# A nanobody against an archaeal CARD domain-containing protein

The target is a CARD domain-containing protein from an unclassified Candidatus Bathyarchaeota organism, and the sequence here may be just one domain of it. The binding site centres on a loop bearing an exposed tryptophan, flanked by charged residues from nearby helices and loops.

Target sequence: MARGERRRLLEGIVVLIRDTTWKCGRVERTVLEFLRNDIKGRGRARIKDMLERLEADGHKRSEFLDAIKRLEKRRIVKIMMPDSA

Starting nanobody: EVQLVESGGGLVQPGGSLRLSCAASGRSFSTAEMGWFRQAPGKGRELVASISSRGLIPYYPDSVEGRFTISRDNAKRMVYLQMNSLRAEDTAVYYCAAQVRLPSGKHKHYWGQGTQVTVSS

Here is the predicted structure of the unmutated complex.
Amino acid sequence: MARGERRRLLEGIVVLIRDTTWKCGRVERTVLEFLRNDIKGRGRARIKDMLERLEADGHKRSEFLDAIKRLEKRRIVKIMMPDSA
Amino acid sequence: EVQLVESGGGLVQPGGSLRLSCAASGRSFSTAEMGWFRQAPGKGRELVASISSRGLIPYYPDSVEGRFTISRDNAKRMVYLQMNSLRAEDTAVYYCAAQVRLPSGKHKHYWGQGTQVTVSS
Repeated sequence: MARGERRRLLEGIVVLIRDTTWKCGRVERTVLEFLRNDIKGRGRARIKDMLERLEADGHKRSEFLDAIKRLEKRRIVKIMMPDSA
Repeated sequence: EVQLVESGGGLVQPGGSLRLSCAASGRSFSTAEMGWFRQAPGKGRELVASISSRGLIPYYPDSVEGRFTISRDNAKRMVYLQMNSLRAEDTAVYYCAAQVRLPSGKHKHYWGQGTQVTVSS
């Protein structure tokens, strides 16, 4: 994933639309568990805020962003950009 | 540990419906993520529906979206798959499955024996 695309994703909102951890790797499951368990978020979170709360920085940040894109490709999550809200 | 027994398979014409049932027993049902998989001859197992222990947002792949519905009844320890608008391509052995998270963070999977669904004119 290109560096600029990763930076843009940080400003997005990830929304759980199909709740499954079947056939998901460890990082994908961590994202999904965060979305499942955040009572205030109710299945959505600002990606930047989620990564901060998961303490995902440096190389781990890229791993989490790549996992979010893989979940989006499977239509398990969707990503919404903030200027639509 | 979870034990699973499927029922409700059979022969049905294209456009028809079937309801599969899965009776679950064991200590881990209430926390298990439940799913239905299918396997056609010569193919791998395909996830066709899943539902979390809380039952909020079921998952379906595009191939069955709008036609299949998973549900669970935790009091009766049952999982169901309602299959509508069946097509020949839905012919497969259908398996009920449970995924249970271990304290280590790894997952353990439990499988039923499977039930045959045949869609044929």

Every structure and binding change here is a computer model's judgement of a predicted interface, not a measurement. Residues are numbered sequentially along each chain, without an antibody numbering scheme. Substitutions are always in the binder, and each round is built on and compared with the template, the best design so far.

At the start, the binder's F37, L47, A97, Q99 and H109 surround target W22. Its CDR2 runs along target residues 17 to 20, while binder E33 forms a salt bridge with target R36.

## The surface around the target's tryptophan

What happens with G to R at position 35, S to T at 50 and G to D at 105? The variant ranks far lower, and no reliable pose emerges. In the template, binder G35 grazes target W22, S50 hydrogen bonds to target T20, and G105 brushes target R29. An arginine may crowd the tryptophan, though any of the substitutions could be responsible.

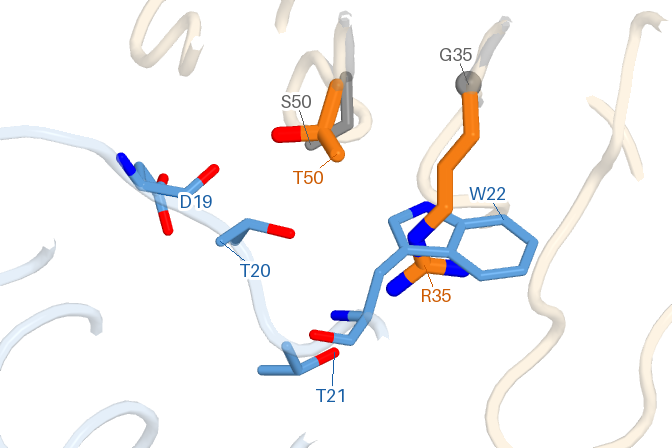
G to R at 35 and S to T at 50, overlaid on the template's pose near target T20 and W22, with old side chains gray, new ones orange and target residues blue. Here and below, any dashes link polar atoms that lie close in one sampled model; the text counts only contacts that most of the models share.

How about M to F at position 34, Y to H at 59 and G to E at 105? These are expected to reduce affinity sharply, and the binder cannot be placed with confidence. Binder M34 and G105 touch the target only lightly, whereas Y59 lies against target R18, T20 and I76. A smaller ring may cover that patch poorly, but it is not tested alone.

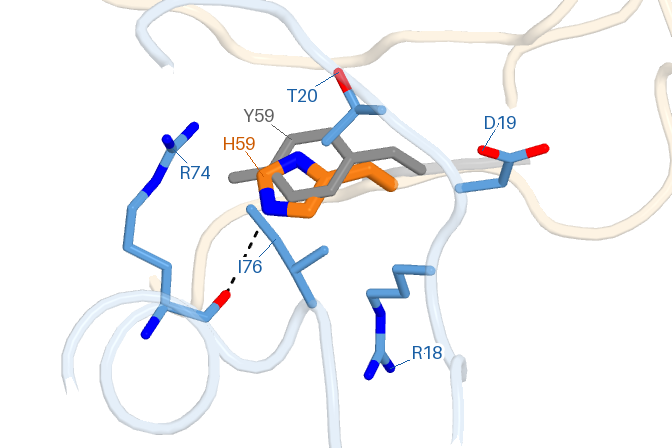
Y to H at 59, near target R18, T20 and I76.

Suppose we make S to G at position 50, H to Y at 107 and H to D at 109? This design ranks higher and becomes the template. Binder G50 gives up the hydrogen bond to target T20 and just reaches W22. Y107 still rests on target R29 and adds a hydrogen bond to the target's E33, while D109 stays against W22.

Elsewhere, the binder's M34 backbone gains a hydrogen bond to target W22 and its R54 gains one to target N37, though binder E33 loses its bond to target T21. The tryptophan may be better seated, but the credit belongs to the set.

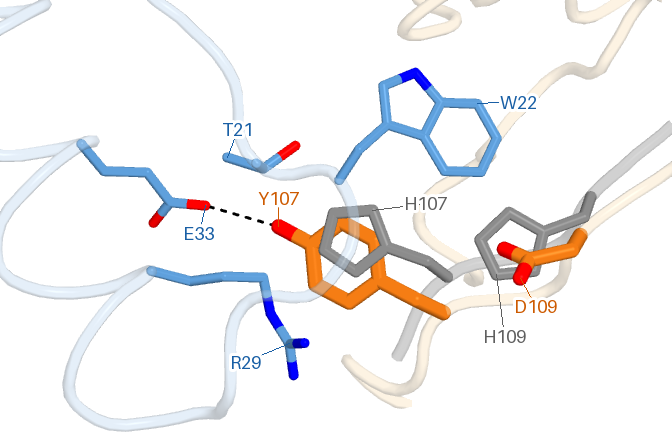
H to Y at 107 and H to D at 109, with target W22, R29 and E33.

## CDR2 and the target's loop

What follows from E to A at position 33, I to V at 57 and Y to E at 59? The result ranks lower, and the pose shifts. Binder E59 forms salt bridges with target R18 and R74, but A33 cannot keep the one to target R36. V57 loses both the packing on target I17 and the backbone hydrogen bond with D19. Binder M34, S52 and R54 lose hydrogen bonds too, and these losses apparently outweigh the gains.

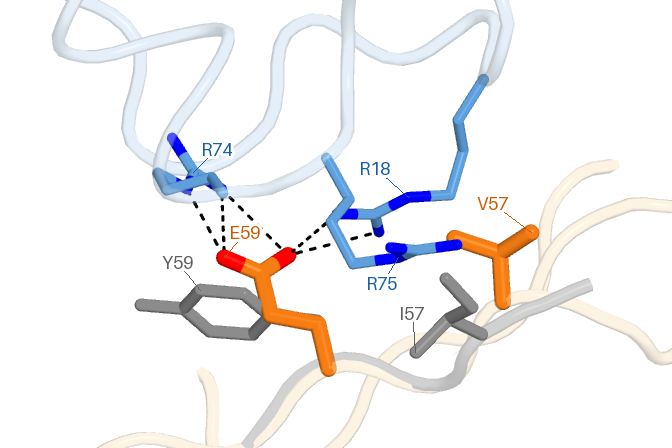
Y to E at 59 and I to V at 57, near target R18, R74 and R75, with the old binder overlaid on the new pose.

What does P to Q at position 58 do on its own? It is expected to reduce affinity greatly, leaving no dependable pose. Binder P58 hardly meets target R18, so lost contact explains little. Proline restricts the backbone, and it may hold the neighbouring I57 and Y59 in their binding arrangement.

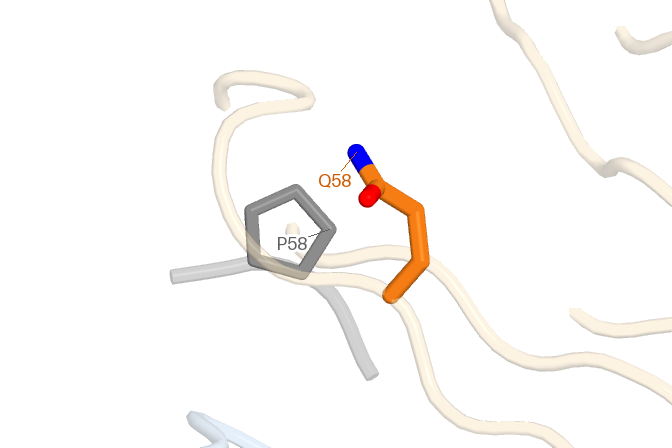
P to Q at 58, with no target residue near enough to be drawn.

And if P to A at position 58 comes with S to N at 52 and R to H at 54? The design ranks far lower, with its placement uncertain. In the template, binder S52 hydrogen bonds to target D19, and R54 to target N37 and the backbone of R36. The replacements have different reaches and may miss those partners, although losing the proline could be enough.

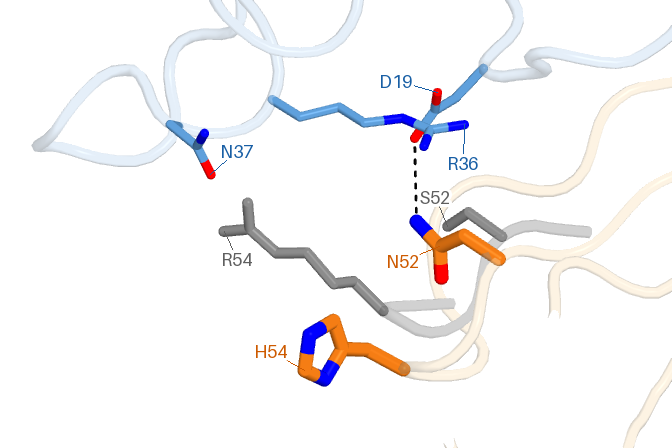
S to N at 52 and R to H at 54, beside target D19, R36 and N37.

Now, what of P to E at position 58, Y to Q at 59 and A to V at 98? Predicted affinity drops steeply, and no convincing complex forms. Binder A98 only skims target W22. The likelier costs are the proline and the tyrosine ring that covers target R18, T20 and I76.

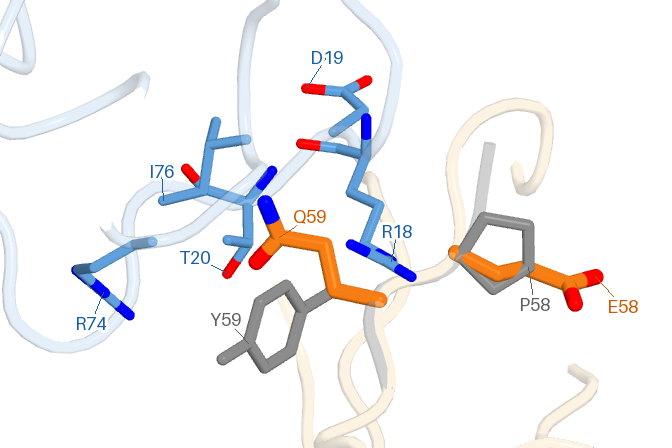
Y to Q at 59 and P to E at 58, overlaid on the template's pose near target R18, T20 and I76.

How does the binder respond to L to I at position 56, I to P at 57 and P to E at 58? It ranks far lower and has no trustworthy pose. The template's L56 lies on target D19, and its I57 packs on target I17 and R18 while pairing backbones with D19. Proline has no amide hydrogen to donate and could disrupt that pairing, on top of the loss of P58.

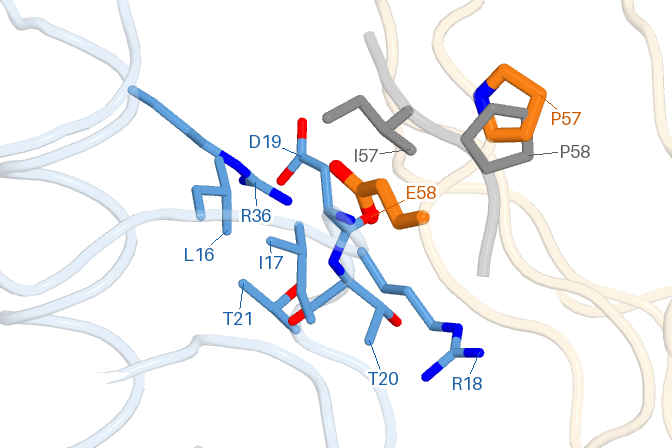
I to P at 57 and P to E at 58, overlaid on the template's pose along target I17, R18 and D19.

What if we change only L to G at position 56? This is expected to enhance affinity, and it is carried forward. Binder G56 keeps only a faint contact with target D19, and binder L47 now packs on target K23. Binder R54 trades its hydrogen bond to target N37 for packing on R36, despite their like charges. The contacts do not clearly explain the gain; perhaps glycine lets the loop relax in this pose.

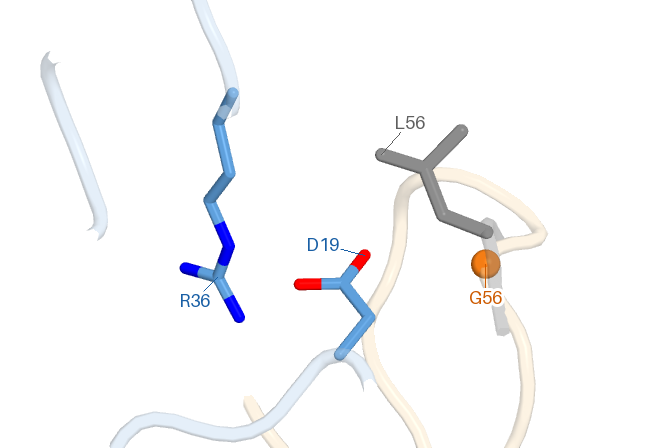
L to G at 56, with target D19 and R36.

## CDR2 and the target's arginines

What does G to D at position 50 bring? It ranks far lower, and the pose moves. Binder D50 forms salt bridges with target R18 and R74 and packs on W22, while binder E33 switches from target R36 to R18. Hydrogen bonds from binder M34 to target W22 and from S52 to target D19 disappear. Attractive charge pairs evidently do not guarantee a better interface overall.

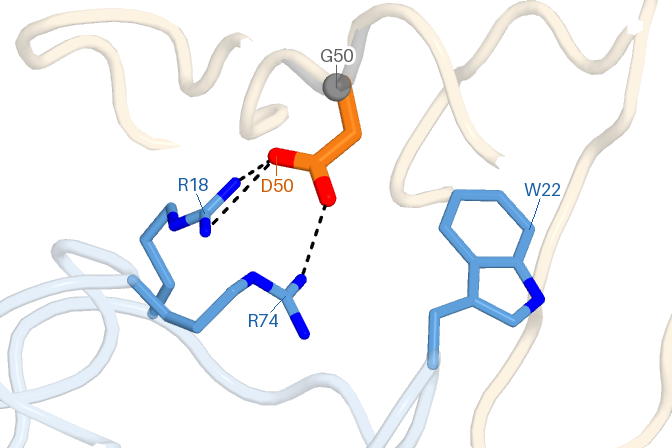
G to D at 50, among target R18, W22 and R74, with the old binder overlaid on the new pose.

What about G to D at position 50 together with G to D at 55 and G to L at 56? The combination ranks higher and becomes the template. Again the pose shifts, with binder D50 bridging target R18 and R74 and touching W22. Binder E33 leaves target R36 for R18 and packs on T20 and W22, while binder M34 loses its hydrogen bond to W22 and L47 its packing there.

Neither D55 nor L56 holds a steady contact with the target, yet they are all that separates this round from the previous one. One or both may steady CDR2 in the shifted pose, since replacing glycine limits a loop's freedom.

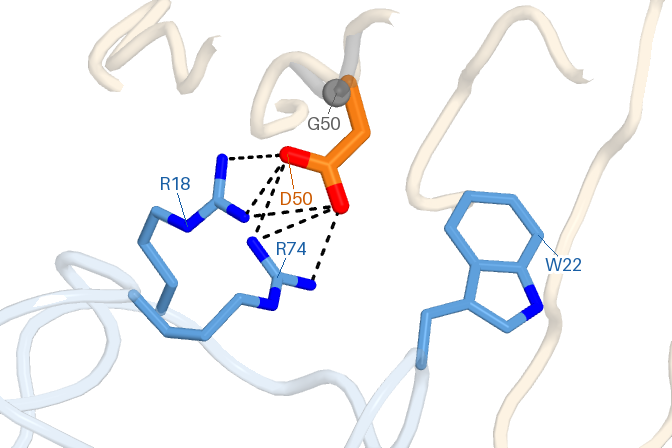
G to D at 50, with target R18, W22 and R74 and the old binder overlaid on the new pose.

## CDR3 and its neighbours across the site

How does Q to E at position 99 compare? It ranks about level, and the template keeps its glutamine. Binder E99 preserves the hydrogen bonds to target T20 and T21 and the packing on W22, and it also packs on the threonines. Shape and the ability to accept hydrogen bonds seem to matter more here than charge.

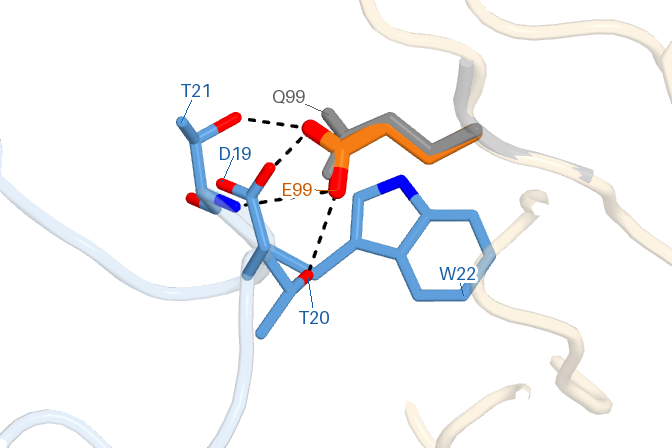
Q to E at 99, beside target T20, T21 and W22.

Where do D to S at position 50, L to G at 56 and Y to L at 107 lead? They are expected to reduce affinity. Binder S50 hydrogen bonds to target R18 but cannot replace the salt bridges, and position 56 stays clear of the target. In this pose binder Y107 hydrogen bonds to target D19, which L107 cannot do, though it packs on T20 and T21. Binder R101 gains a salt bridge to target D19, apparently too little compensation.

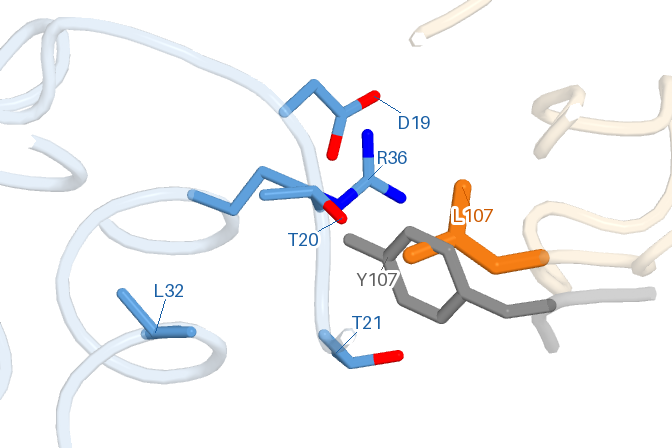
Y to L at 107, near target D19, T20 and T21.

What comes of E to Y at position 33, A to R at 97 and R to A at 101? The variant ranks far lower, with no credible pose. These substitutions remove binder E33's salt bridge to target R18 and put a long, charged side chain where A97 meets target W22. They also remove binder R101, which packs on the like-charged target R36, but any relief from repulsion is hidden in the combined result.

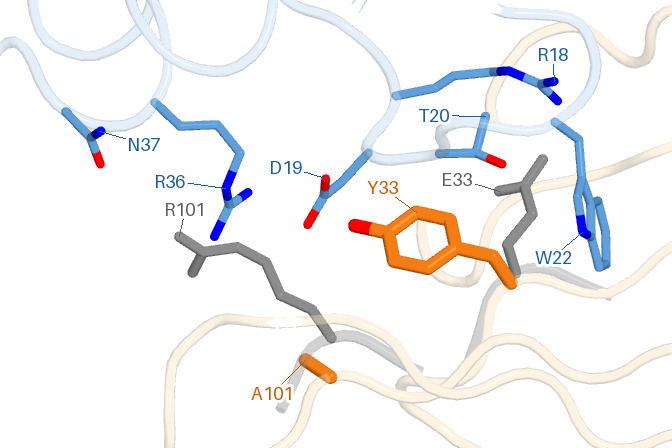
E to Y at 33 and R to A at 101, overlaid on the template's pose near target R18, W22 and R36.

Consider D to T at position 50, S to G at 52 and Y to K at 107: how do they fare? A large loss of affinity is predicted. Binder K107 and R101 both form salt bridges with target D19. However, T50 offers only a hydrogen bond to target R18 in place of the bridges to R18 and R74, and G52 gives up most of its contact with R18. Binder I57 also leaves target I17. Gains at D19 seem unable to offset a looser hold by CDR2.

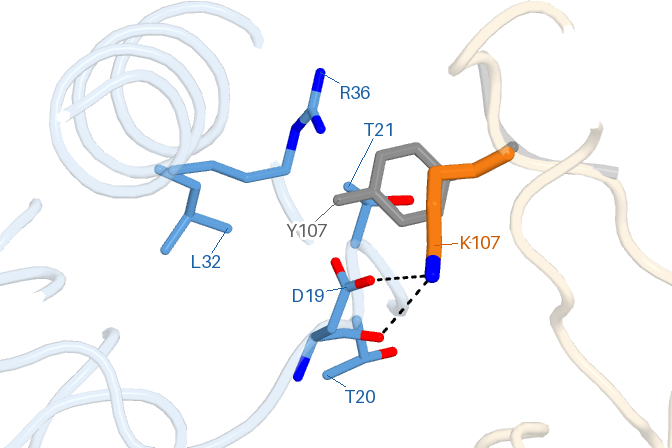
Y to K at 107, near target D19, T20 and T21.

What is the effect of P to L at position 58, R to E at 101 and Y to I at 107? This design ranks far lower, and its pose is unresolved. Glutamate might seem a natural partner for target R36. But the round also removes binder Y107's hydrogen bond to target D19 and replaces P58, whose backbone now bonds to target R75, so the charge reversal cannot be judged separately.

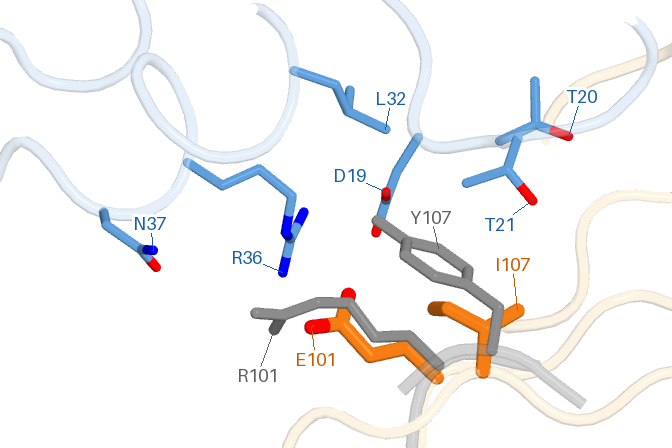
Y to I at 107 and R to E at 101, overlaid on the template's pose near target D19, T21 and R36.

## The binder's strands beneath the site

What happens with I to R at position 51 alone? It is expected to reduce affinity substantially. Binder I51 only brushes target R18, and R51 makes no lasting contact. Although the binder's R45 backbone gains a hydrogen bond to target K23, binder L47, I57 and Y59 lose their packing on target K23, I17 and K73, respectively. This isoleucine usually faces a nanobody's core, so a charge there may distort the support for CDR2.

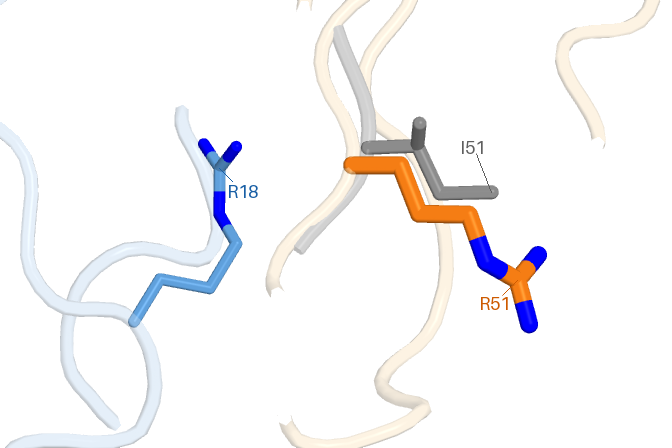
I to R at 51, with target R18.

How do G to L at position 35, Y to H at 107 and D to E at 109 turn out? Together they rank far lower, yielding no reliable complex. Leucine adds bulk beside target W22, and glutamate lengthens a side chain that already hydrogen bonds to and packs on that tryptophan. Histidine may also fall short of target D19. The causes cannot be separated.

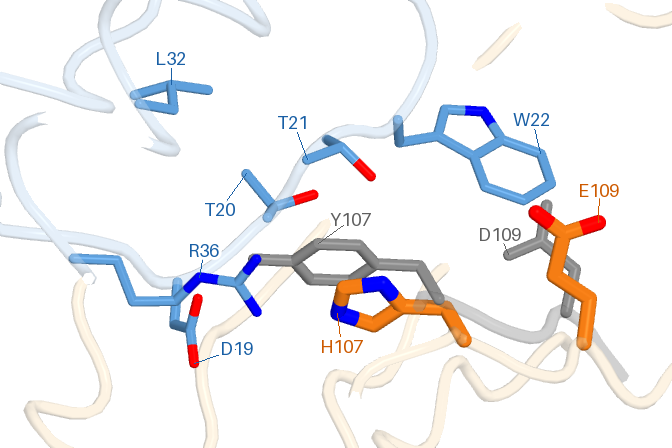
Y to H at 107 and D to E at 109, near target D19, T21 and W22.

And G to P at position 35, I to N at 57 and Y to W at 107? Affinity is expected to fall sharply, with the binder's placement again in doubt. Proline may distort the strand beneath target W22. Asparagine replaces the hydrophobic side chain lying on target I17, R18 and R75, and tryptophan lacks tyrosine's hydroxyl for bonding to target D19.

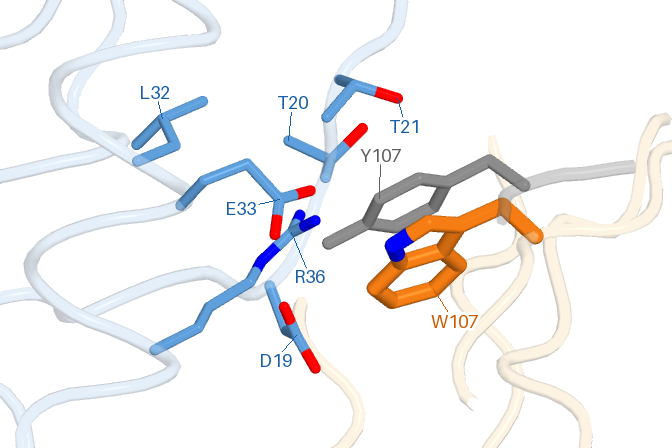
Y to W at 107, near target D19, T20 and T21.

## What this target wants

The best design overall comes from round 11. It ranks far higher than the start, and its interface is predicted with confidence. It carries S to D at position 50, G to D at 55, H to Y at 107 and H to D at 109.

Final nanobody: EVQLVESGGGLVQPGGSLRLSCAASGRSFSTAEMGWFRQAPGKGRELVADISSRDLIPYYPDSVEGRFTISRDNAKRMVYLQMNSLRAEDTAVYYCAAQVRLPSGKYKDYWGQGTQVTVSS

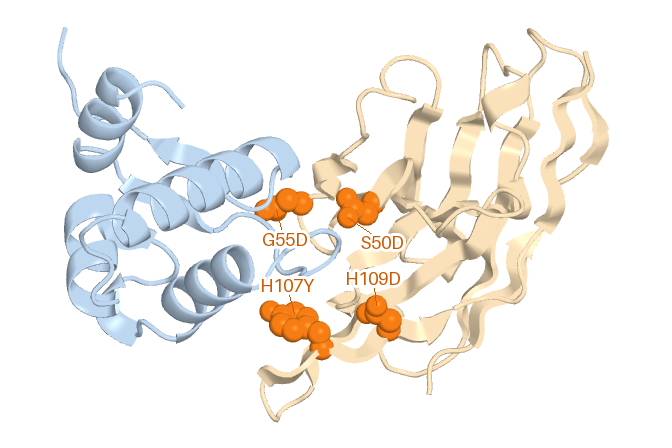
The whole final complex, with the target pale blue, the binder pale orange and side chains that differ from the start as orange spheres.

The predictions favor a close fit around target W22, supplied by binder F37, A97, Q99 and D109, with glycine at 35 probably leaving room. Glutamine and glutamate serve about equally at 99 in bonding to target T20 and T21. Tyrosine at 107 offers both packing and a hydrogen bond to target D19.

They also favor acids facing the target's basic patch: binder E33 toward R18, D50 toward R18 and R74, and D62 toward K73. D50 pays off only in the company of D55 and L56, so these are best kept together. Alongside them, hydrophobic I57 and aromatic Y59 pack on the target, apparently supported by I51 and P58.

The clearest changes to avoid are arginine at 51 and glutamine at 58, and every other replacement of P58 or G35 also ranks far lower, though only in combinations. Above all, the predictions favor adding a salt bridge only when the surrounding packing and loop shape can accommodate it.